User: The target is the sensory rhodopsin transducer from Terrabacteria group bacterium ANGP1, and the binder is a nanobody.
Target sequence: MHSEGALTWYIPDAYLPAGGSGPLVGHEAICVLNTSDERAHIEVDFYFEDREPHPGVAFSVGPRRTLHVRTDRPHMLGGFAVPRQVPYAMRVRASVPVVVQYSRMDVTQPNLTLMTCVAYAGR
Starting nanobody sequence: QVQLVESGGGSVQAGGSLRLSCAASGRTSSIYLMAWFRQAPGKERENVAVINWIFDRTYYAESVKGRFTISRDNAKNTVYLQMNSLKPEDTAVYYCAALTADGPGNLGESSFNYWGQGTQVTVSS

This is the structural model for those sequences.
């Protein structure tokens, strides 16, 4: 079976907004699509403007599956708590080719905002 | 289901070198991370070096960068810690640890679910 995508992905603009007080909770998601017949092992490095990177956060995505990892849920990041309201970036590595998408929902403003983009595929 | 056995500890004068070994046995094909931690008397256990078994990537504490090297021998399921330019501050019990790929993890101590018994390293002035 052939898989599609890339082994390295970059999300240069990440930001975990405040959670808000309403029924919708502000958050981010890293979405990984594994179209291959092998388990995809993922490693994420977190880069900041004013501190050293936090490397080596790991998870996996089963064969022919997707996984949506919320950055506001430390248990999905092996216990790593992403600081809210701090600009950061991510490098996502995979053991087999995958496709990576990023989304952010900010519910702190009167006009609630949602953005999504496919991450930048590395060479 | 993974057993870890350390060896190579001992006493050495400052400036010297030691090489620690950690032999893994059991269900070793599921190992994702291998690490060395150390605990000096009266201090919390700290991460020294980690090797990611899948991506062949290494991570080091700032206090040991440039002096310590973690490596592995896949044929023997063994991880090494080469410790050069040793200082009295490196005196500690060194523990080998492993994480299997059963769930999400990071480089922190709590992510590691298998531990060796530890080996003493003593660096004298």
């Amino acid at each position: 079976m052939h898989s599609e995508g890339a082994l390295t992905w970059y999300i240069p603009d990440a930001y975990l907004p405040a959670g808000g007080s309403g029924p919708l909770v502000g958050h981010e998601a890293i979405c990984v699509l594994n179209t291959s017949d092998e388990r995809a092992h993922i490693e994420v490095d977190f880069y900041f403007e004013d501190r050293e990177p936090h490397p080596g956060v790991a998870f996996s995505v089963g064969p022919r599956r997707t996984l949506h990892v919320r950055t506001d849920r430390p248990h999905m990041l092996g216990g790593f708590a992403v600081p809210r309201q701090v600009p950061y970036a991510m490098r996502v590595r995979a053991s087999v080719p995958v496709v990576v998408q990023y989304s952010r929902m900010d519910v702190t403003q009167p006009n609630l905002t949602l953005m999504t983009c496919v991450a930048y595929a590395g060479r | 289901q993974v057993q870890l056995v350390e060896s190579g500890g001992g006493s050495v004068q400052a400036g010297g070198s030691l090489r620690l070994s950690c032999a893994a046995s059991g269900r070793t094909s599921s190992i994702y991370l291998m690490a060395w931690f150390r605990q000096a008397p009266g201090k919390e256990r700290e991460n020294v070096a980690v090797i990611n078994w899948i991506f062949d990537r290494t991570y080091y504490a700032e206090s040991v960068k440039g002096r310590f090297t973690i490596s592995r021998d896949n044929a023997k399921n063994t991880v090494y810690l080469q410790m050069n330019s040793l200082k009295p501050e490196d005196t500690a019990v060194y523990y080998c640890a492993a994480l299997t790929a059963d769930g999400p993890g990071n480089l922190g101590e709590s992510s590691f679910n298998y531990w060796g018994q530890g080996t003493q390293v003593t660096v004298s002035s």
Nothing here was measured in an experiment: the structures and the effects on binding are all computational predictions. Numbering runs sequentially along each chain. The first variant combines three substitutions in the nanobody: F to R at position 55 in CDR2, and G to Q at position 105 and L to Y at position 107 in CDR3. What do the old residues touch, and what happens?

Reply: F55 packs against the target's E43, R93, A94 and S95. G105 forms a backbone-to-backbone hydrogen bond with target A58, and L107 rests on target G56. With all three replaced, predicted binding is much weaker, and the starting design remains the incumbent. The model finds no placement it can trust, so there are no new contacts to read. One plausible problem is that R55 brings a positive charge towards target R93, but the three substitutions cannot be separated.

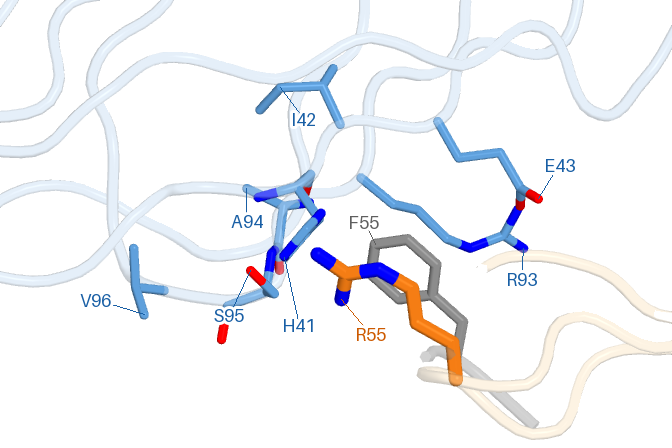
Close-up of F to R at position 55, with the old side chain in gray, the new one in orange and target residues H41, I42, E43, R93, A94, S95 and V96 in blue. Only one of the repeated predictions is pictured each time, with dashes for its possible hydrogen bonds; some don't hold up in repeat predictions, and the text doesn't count them.

User: Next, take the same incumbent with I to N at position 54 in CDR2 and S to T at position 111 in CDR3.

Reply: I54 packs on target H41, while S111 sits at the edge of the interface, only just reaching target G78. The modelled interaction gets much weaker with this pair, so neither substitution is kept. Again the predicted placement is too uncertain to show what N54 or T111 would touch. Asparagine is more polar than isoleucine and less suited to packing, which may contribute, but T111 could equally be responsible.

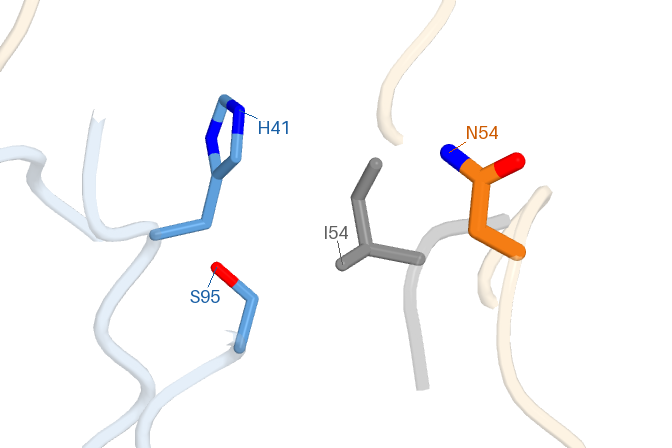
Close-up of I to N at position 54, with target residues H41 and S95.

User: What about a different trio at the earlier positions: F to I at 55, G to T at 105 and L to M at 107?

Reply: The old contacts are those of the starting design: F55 against target E43, R93, A94 and S95, the backbone of G105 bonded to that of target A58, and L107 on target G56. Predicted affinity is much lower, and the incumbent stands. No reliable set of new contacts emerges. I55 and M107 are both hydrophobic, so lost greasiness is not an obvious explanation. T105 adds a side chain where glycine has none, which may disturb the loop, though nothing here isolates it.

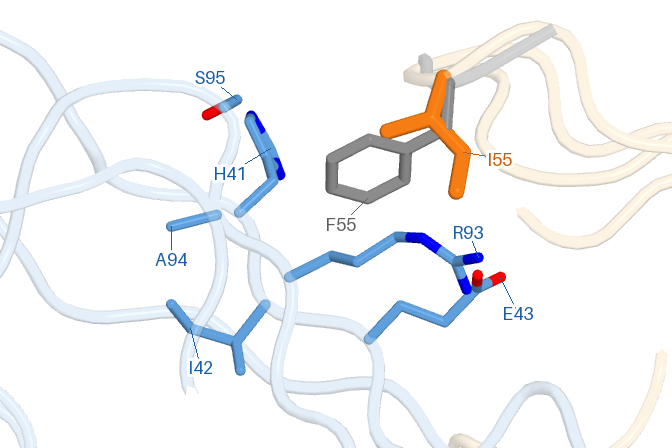
Close-up of F to I at position 55, with target residues H41, I42, E43, R93, A94 and S95.

User: Now a single substitution, I to Y at position 54. Does an aromatic side chain suit the spot where I54 packs on target H41?

Reply: Not in this background: predicted binding is weaker, though the drop is smaller than for the variants so far. I54 therefore stays. The model is unsure how this variant docks, so the contacts don't explain the result. Tyrosine is larger than isoleucine, and fitting it may require neighbouring residues to adjust, but that is only a guess.

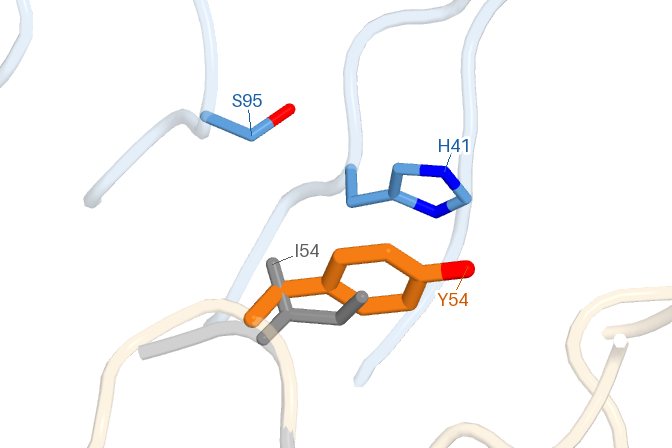
Close-up of I to Y at position 54, with target residues H41 and S95.

User: The next variant pairs Y to N at position 59 in CDR2 with G to L at position 105 in CDR3.

Reply: Y59 hydrogen-bonds to target E43 and packs on target P55, and G105 supplies the backbone hydrogen bond to target A58. The modelled interaction becomes much weaker, and both original residues are retained. No dependable pose is available for N59 or L105. Asparagine is polar but much smaller than tyrosine and has no ring to lay against P55, a likely handicap. L105 may also be at fault, and the pair cannot be untangled.

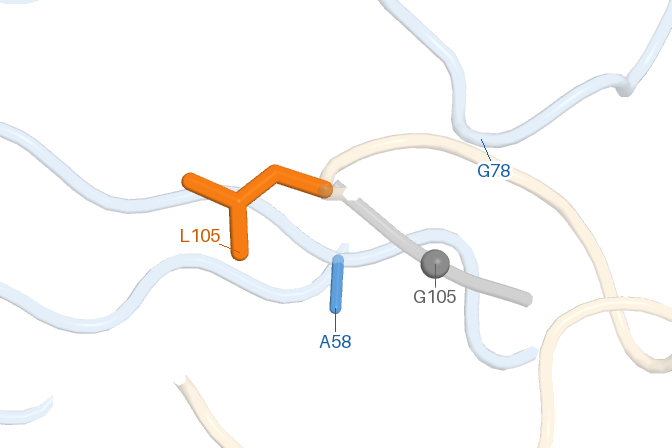
Close-up of G to L at position 105, with target residues A58 and G78.

User: Take L to R at position 33 in CDR1 together with N to T at position 106 in CDR3. What are L33 and N106 doing beforehand?

Reply: L33 has no steady contact with the target. N106 packs on target V57, and its side chain hydrogen-bonds to the backbone of target G78. With both substitutions, predicted binding is stronger, so R33 and T106 are carried forward in a new incumbent.

R33 now forms a salt bridge with target E43 and a hydrogen bond to the backbone of target G56. T106 keeps only packing on G78. Elsewhere, Y59 gains contact with G56, while Y32 loses A58 and F55 loses S95. Opposite charges meeting at E43 offer a sensible reason for the improvement, although the two substitutions were not tested apart.

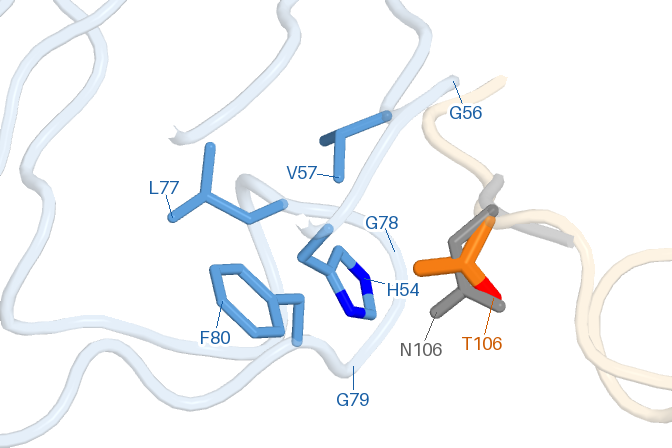
Close-up of N to T at position 106, with target residues H54, G56, V57, L77, G78, G79 and F80.

User: On that new incumbent, try I to Y at position 54, F to L at position 55 and A to G at position 101 in CDR3.

Reply: In this background I54 packs on target H41 and S95, F55 on target E43, R93 and A94, and the backbone of A101 hydrogen-bonds to target S60. Predicted affinity is higher with the trio, and Y54, L55 and G101 all join the incumbent.

Y54 still packs on H41, L55 covers E43, A94 and S95, and G101 has no steady target contact. Y32 regains A58, and Y59 now packs on E43 as well as bonding to it. The smaller L55 may leave room for the larger Y54 beside it. That would fit with Y54 faring worse alone in the starting design, but the background has changed too, so the credit stays shared.

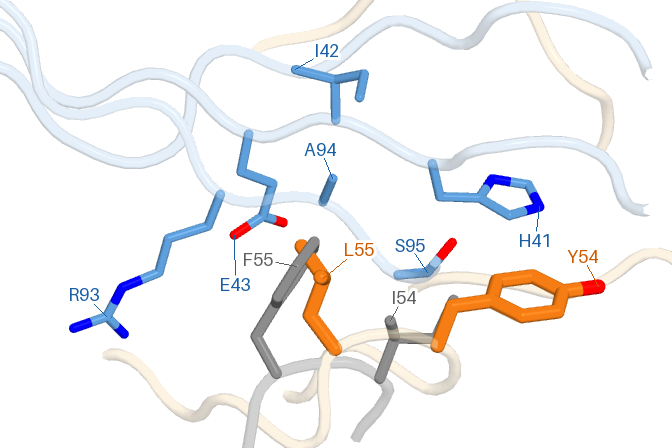
Close-up of F to L at position 55 and I to Y at position 54, with target residues H41, I42, E43, R93, A94 and S95.

User: Suppose two positions go back to their starting residues, R to L at 33 and Y to I at 54, and N52 in CDR2 becomes D.

Reply: R33 holds the salt bridge to target E43 and the bond to the backbone of G56. N52 hydrogen-bonds to E43 and packs on it, and Y54 packs on H41. Replacing all three makes predicted binding much weaker, and the incumbent is unchanged. No trustworthy pose comes out of the model. The charge balance around E43 is a reasonable suspect: the variant removes a positive partner and adds a negative D52 nearby. How much each substitution matters remains unknown.

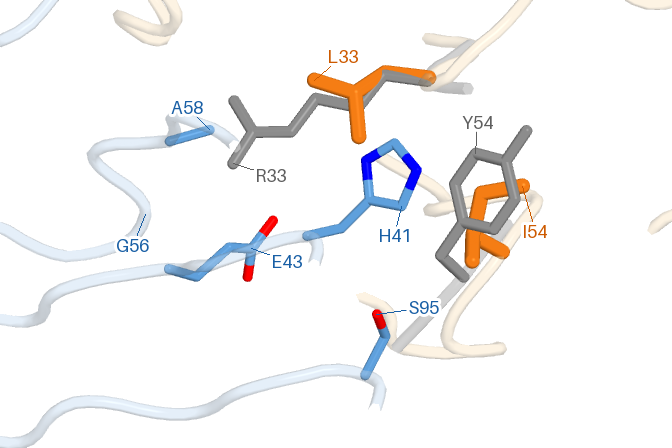
Close-up of R to L at position 33 and Y to I at position 54, with target residues H41, E43, G56, A58 and S95.

User: Position 111 again, this time alone: S to V. S111 only grazes target G78, so how much can it matter?

Reply: A great deal, according to the model. The predicted interaction is much weaker, and S111 stays. The variant's placement is too uncertain to yield contacts, and the slight touch on G78 doesn't account for so large an effect. Valine removes the hydroxyl and adds bulk, so the serine may matter for the shape of CDR3 itself, but that is conjecture.

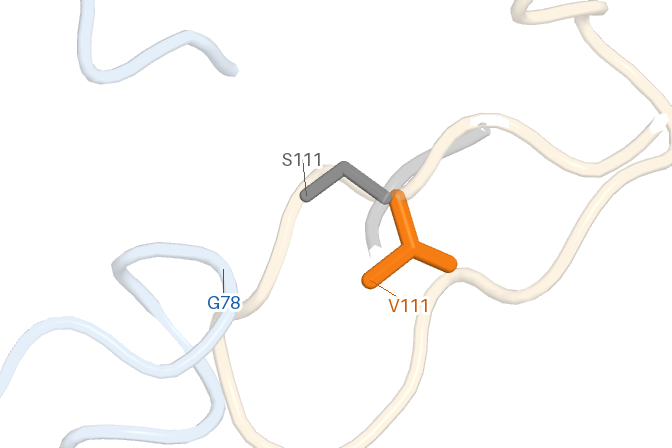
Close-up of S to V at position 111, with target residue G78.

User: And a smaller change there, S to A at position 111, combined with T to G at position 106?

Reply: T106 packs on target G78, and S111 lies at the fringe of that same residue. Predicted affinity is much lower, so both stay as they are. This time the contacts can be read: G106 makes only marginal contact with G56 and G78, A111 reaches nothing steadily, and P104 loses its packing on G78. R33 gains packing on G56. Removing the threonine side chain plausibly thins the contact around G78, but A111 may contribute as well.

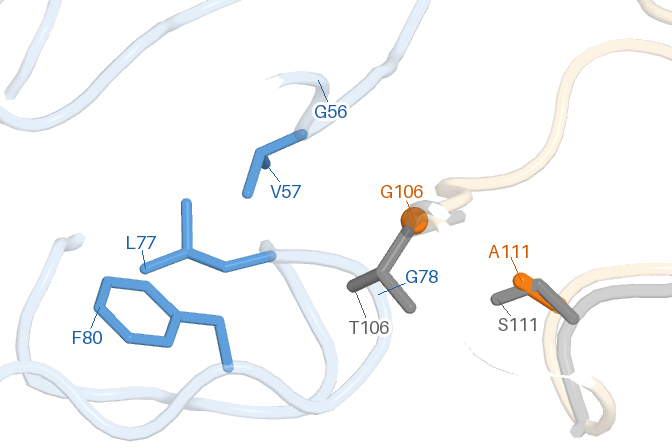
Close-up of T to G at position 106 and S to A at position 111, with target residues G56, V57, L77, G78 and F80.

User: Back to CDR2, with L to P at position 55 and Y to I at position 59.

Reply: L55 packs on target E43, A94 and S95. Y59 hydrogen-bonds to E43 and packs on E43, P55 and G56. With this pair the modelled interaction is much weaker, and the incumbent keeps both residues. The new contacts cannot be assigned with confidence. Isoleucine, like the asparagine tried earlier at 59, lacks tyrosine's broad ring. Proline also restricts the backbone, so either substitution could be to blame.

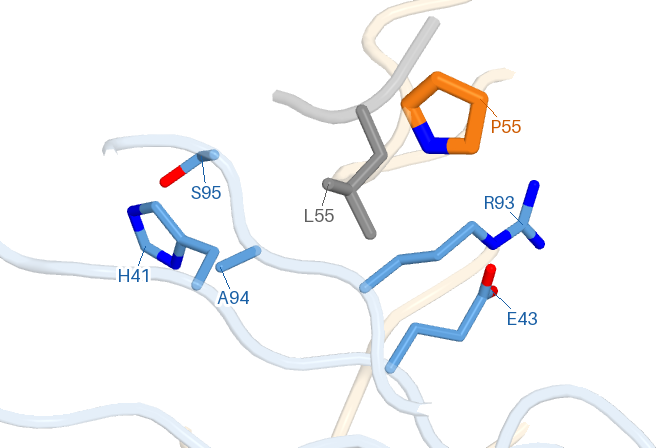
Close-up of L to P at position 55, with target residues H41, E43, R93, A94 and S95.

User: Y54 packs on target H41. What if only its hydroxyl goes, with Y to F at position 54?

Reply: Predicted binding is essentially unchanged, and the incumbent keeps Y54. F54 packs on H41 just as the tyrosine does. The simplest reading is that the ring does the work here and the hydroxyl adds little.

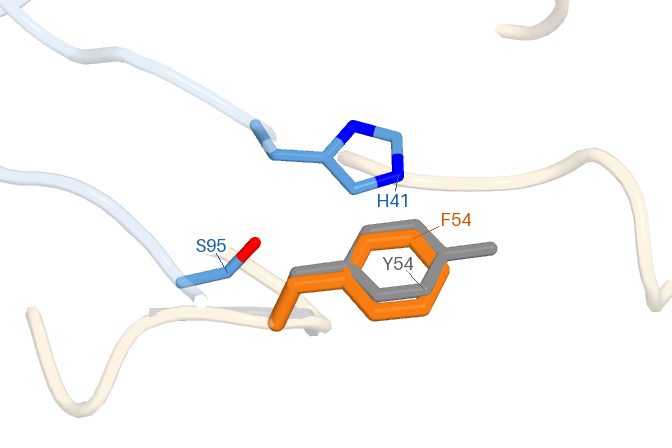
Close-up of Y to F at position 54, with target residues H41 and S95.

User: Then D to L at position 102 in CDR3.

Reply: D102 forms a salt bridge with target R39 and packs on it, and its backbone hydrogen-bonds to target S60. Replacing it leaves predicted binding much weaker, so D102 remains.

The whole pose shifts. L102 packs on F59, Y32 takes up contact with E43, and the backbone of G103 bonds to that of A58. Y59, however, loses its hydrogen bond to E43 and its packing on E43 and P55. Leucine has no charge to pair with R39, which probably costs the nanobody an anchor that those new contacts don't replace.

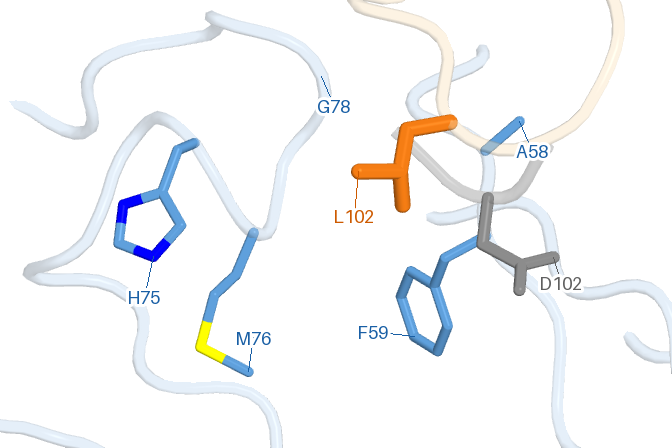
Close-up of D to L at position 102, with the old binder laid onto the new pose and target residues A58, F59, H75, M76 and G78.

User: How about a large side chain at the fringe of target G78, S to Y at position 111?

Reply: The modelled interaction gets much weaker, and S111 is kept. No pose is clear enough to describe what Y111 touches. Tyrosine restores a hydroxyl but is far bulkier than serine, so size is a possible problem. The contacts themselves don't settle it.

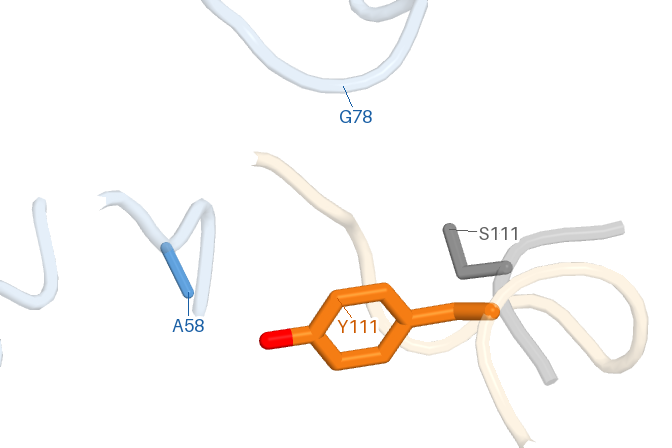
Close-up of S to Y at position 111, with target residues A58 and G78.

User: R57 in CDR2 sits among charges. What does R to V at position 57 do?

Reply: R57 forms salt bridges with target E43 and D45, but it also lies close to two like charges, target R91 and R93, and packs on R93. Predicted binding is stronger with valine, and V57 enters the incumbent.

V57 still packs on R93. Y32 now packs on F59 and hydrogen-bonds to its backbone, and D102 gains a backbone-to-backbone bond with S60. Relief from the two neighbouring arginines may outweigh the lost salt bridges, especially as R33 still pairs with E43.

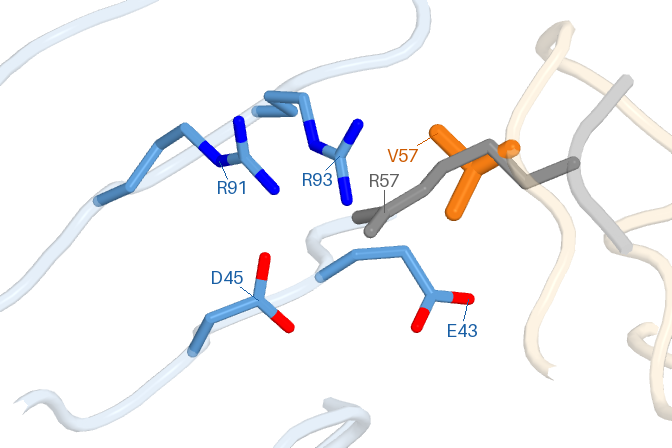
Close-up of R to V at position 57, with target residues E43, D45, R91 and R93.

User: On that incumbent, try two CDR1 substitutions, S to D at position 29 and Y to M at position 32.

Reply: S29 has no steady target contact. Y32 packs on target H41, A58 and F59, and its side chain hydrogen-bonds to the backbones of I42 and F59. Predicted affinity stays about the same, so the variant is not adopted.

D29 still touches nothing steadily, and M32 packs on A58 and F59. R33 gains A58, L55 gains H41 and V57 gains E43, while D102 loses its packing on R39 and one backbone bond to S60. Methionine is hydrophobic enough to keep some of the packing, and the losses and gains seem to balance.

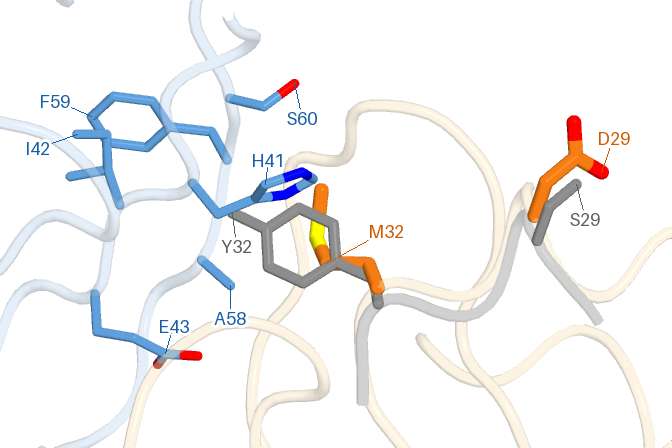
Close-up of Y to M at position 32 and S to D at position 29, with target residues H41, I42, E43, A58, F59 and S60.

User: Next is G to Y at position 101, where the glycine has no steady contact with the target.

Reply: The predicted interaction is weaker, and G101 stays. Y101 finds no steady partner either, and the neighbouring D102 loses its backbone-to-backbone bond with S60. A bulky residue here may disturb the loop that positions D102 without earning any contact of its own.

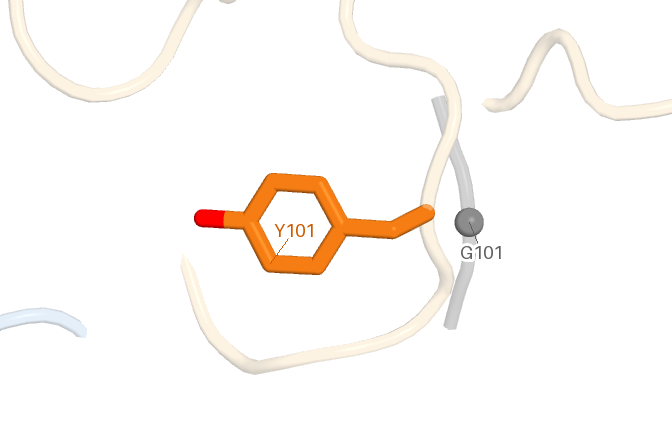
Close-up of G to Y at position 101, where no target residue is near enough to be drawn.

User: And Y to M at position 32 by itself, without the change at 29?

Reply: Predicted binding is again about the same, and the incumbent retains Y32. M32 packs on target F59 but gives up the tyrosine's other contacts, including its hydrogen bonds to the backbones of I42 and F59. R33 gains A58, V57 gains E43 and P104 gains L77, while D102 loses its packing on R39 and a backbone bond to S60. As in the paired variant, hydrophobic packing by methionine appears to be an adequate substitute.

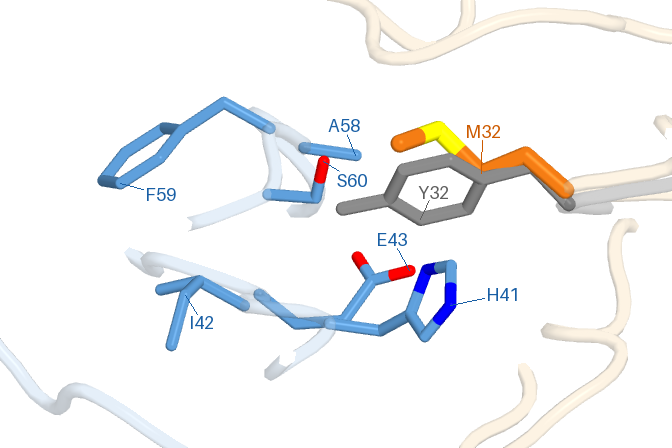
Close-up of Y to M at position 32, with target residues H41, I42, E43, A58, F59 and S60.

User: Which design is the overall best, and how does it differ from the start?

Reply: It is the incumbent formed when V57 was adopted. It carries R33, Y54, L55, V57, G101 and T106, and its predicted binding is far stronger than the starting design's.
Final nanobody sequence: QVQLVESGGGSVQAGGSLRLSCAASGRTSSIYRMAWFRQAPGKERENVAVINWYLDVTYYAESVKGRFTISRDNAKNTVYLQMNSLKPEDTAVYYCAALTGDGPGTLGESSFNYWGQGTQVTVSS

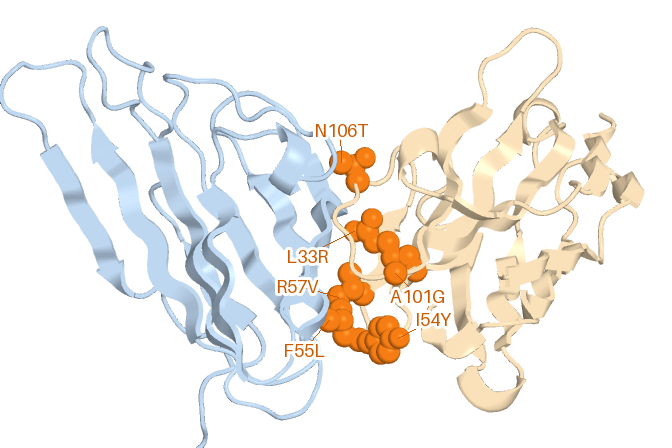
The whole final complex, with the target in pale blue, the nanobody in pale orange and the side chains that differ from the start as orange spheres.

User: So what does this target want from a binder?

Reply: The predictions favor meeting the target's charges with opposite ones. Target E43 is the hub: R33 pairs with it, and N52 and Y59 hydrogen-bond to it. D102 does the same job at target R39, and losing it alone is predicted to be very costly. Avoid crowding target R91 and R93 with positive charge: V57 is predicted to do better than R57.

Around these sit the packing positions. Position 54 favors an aromatic ring against H41, with or without a hydroxyl, at least in the improved background. Position 55 appears to suit leucine, which covers A94 and S95, though it was only tested alongside other changes. Y59 looks worth keeping for its ring and its bond to E43, since both variants that replaced it fared much worse, each with a second change. Position 32 is more forgiving and accepts tyrosine or methionine.

In CDR3, keep things compact. G105 bonds to the backbone of A58, and every variant that replaced it was predicted to be much weaker, always in combination. Position 101 favors a small residue over tyrosine, and T106 seems useful for packing on G78. S111 is best left alone: valine and tyrosine each hurt the prediction badly by themselves, for reasons the contacts don't reveal.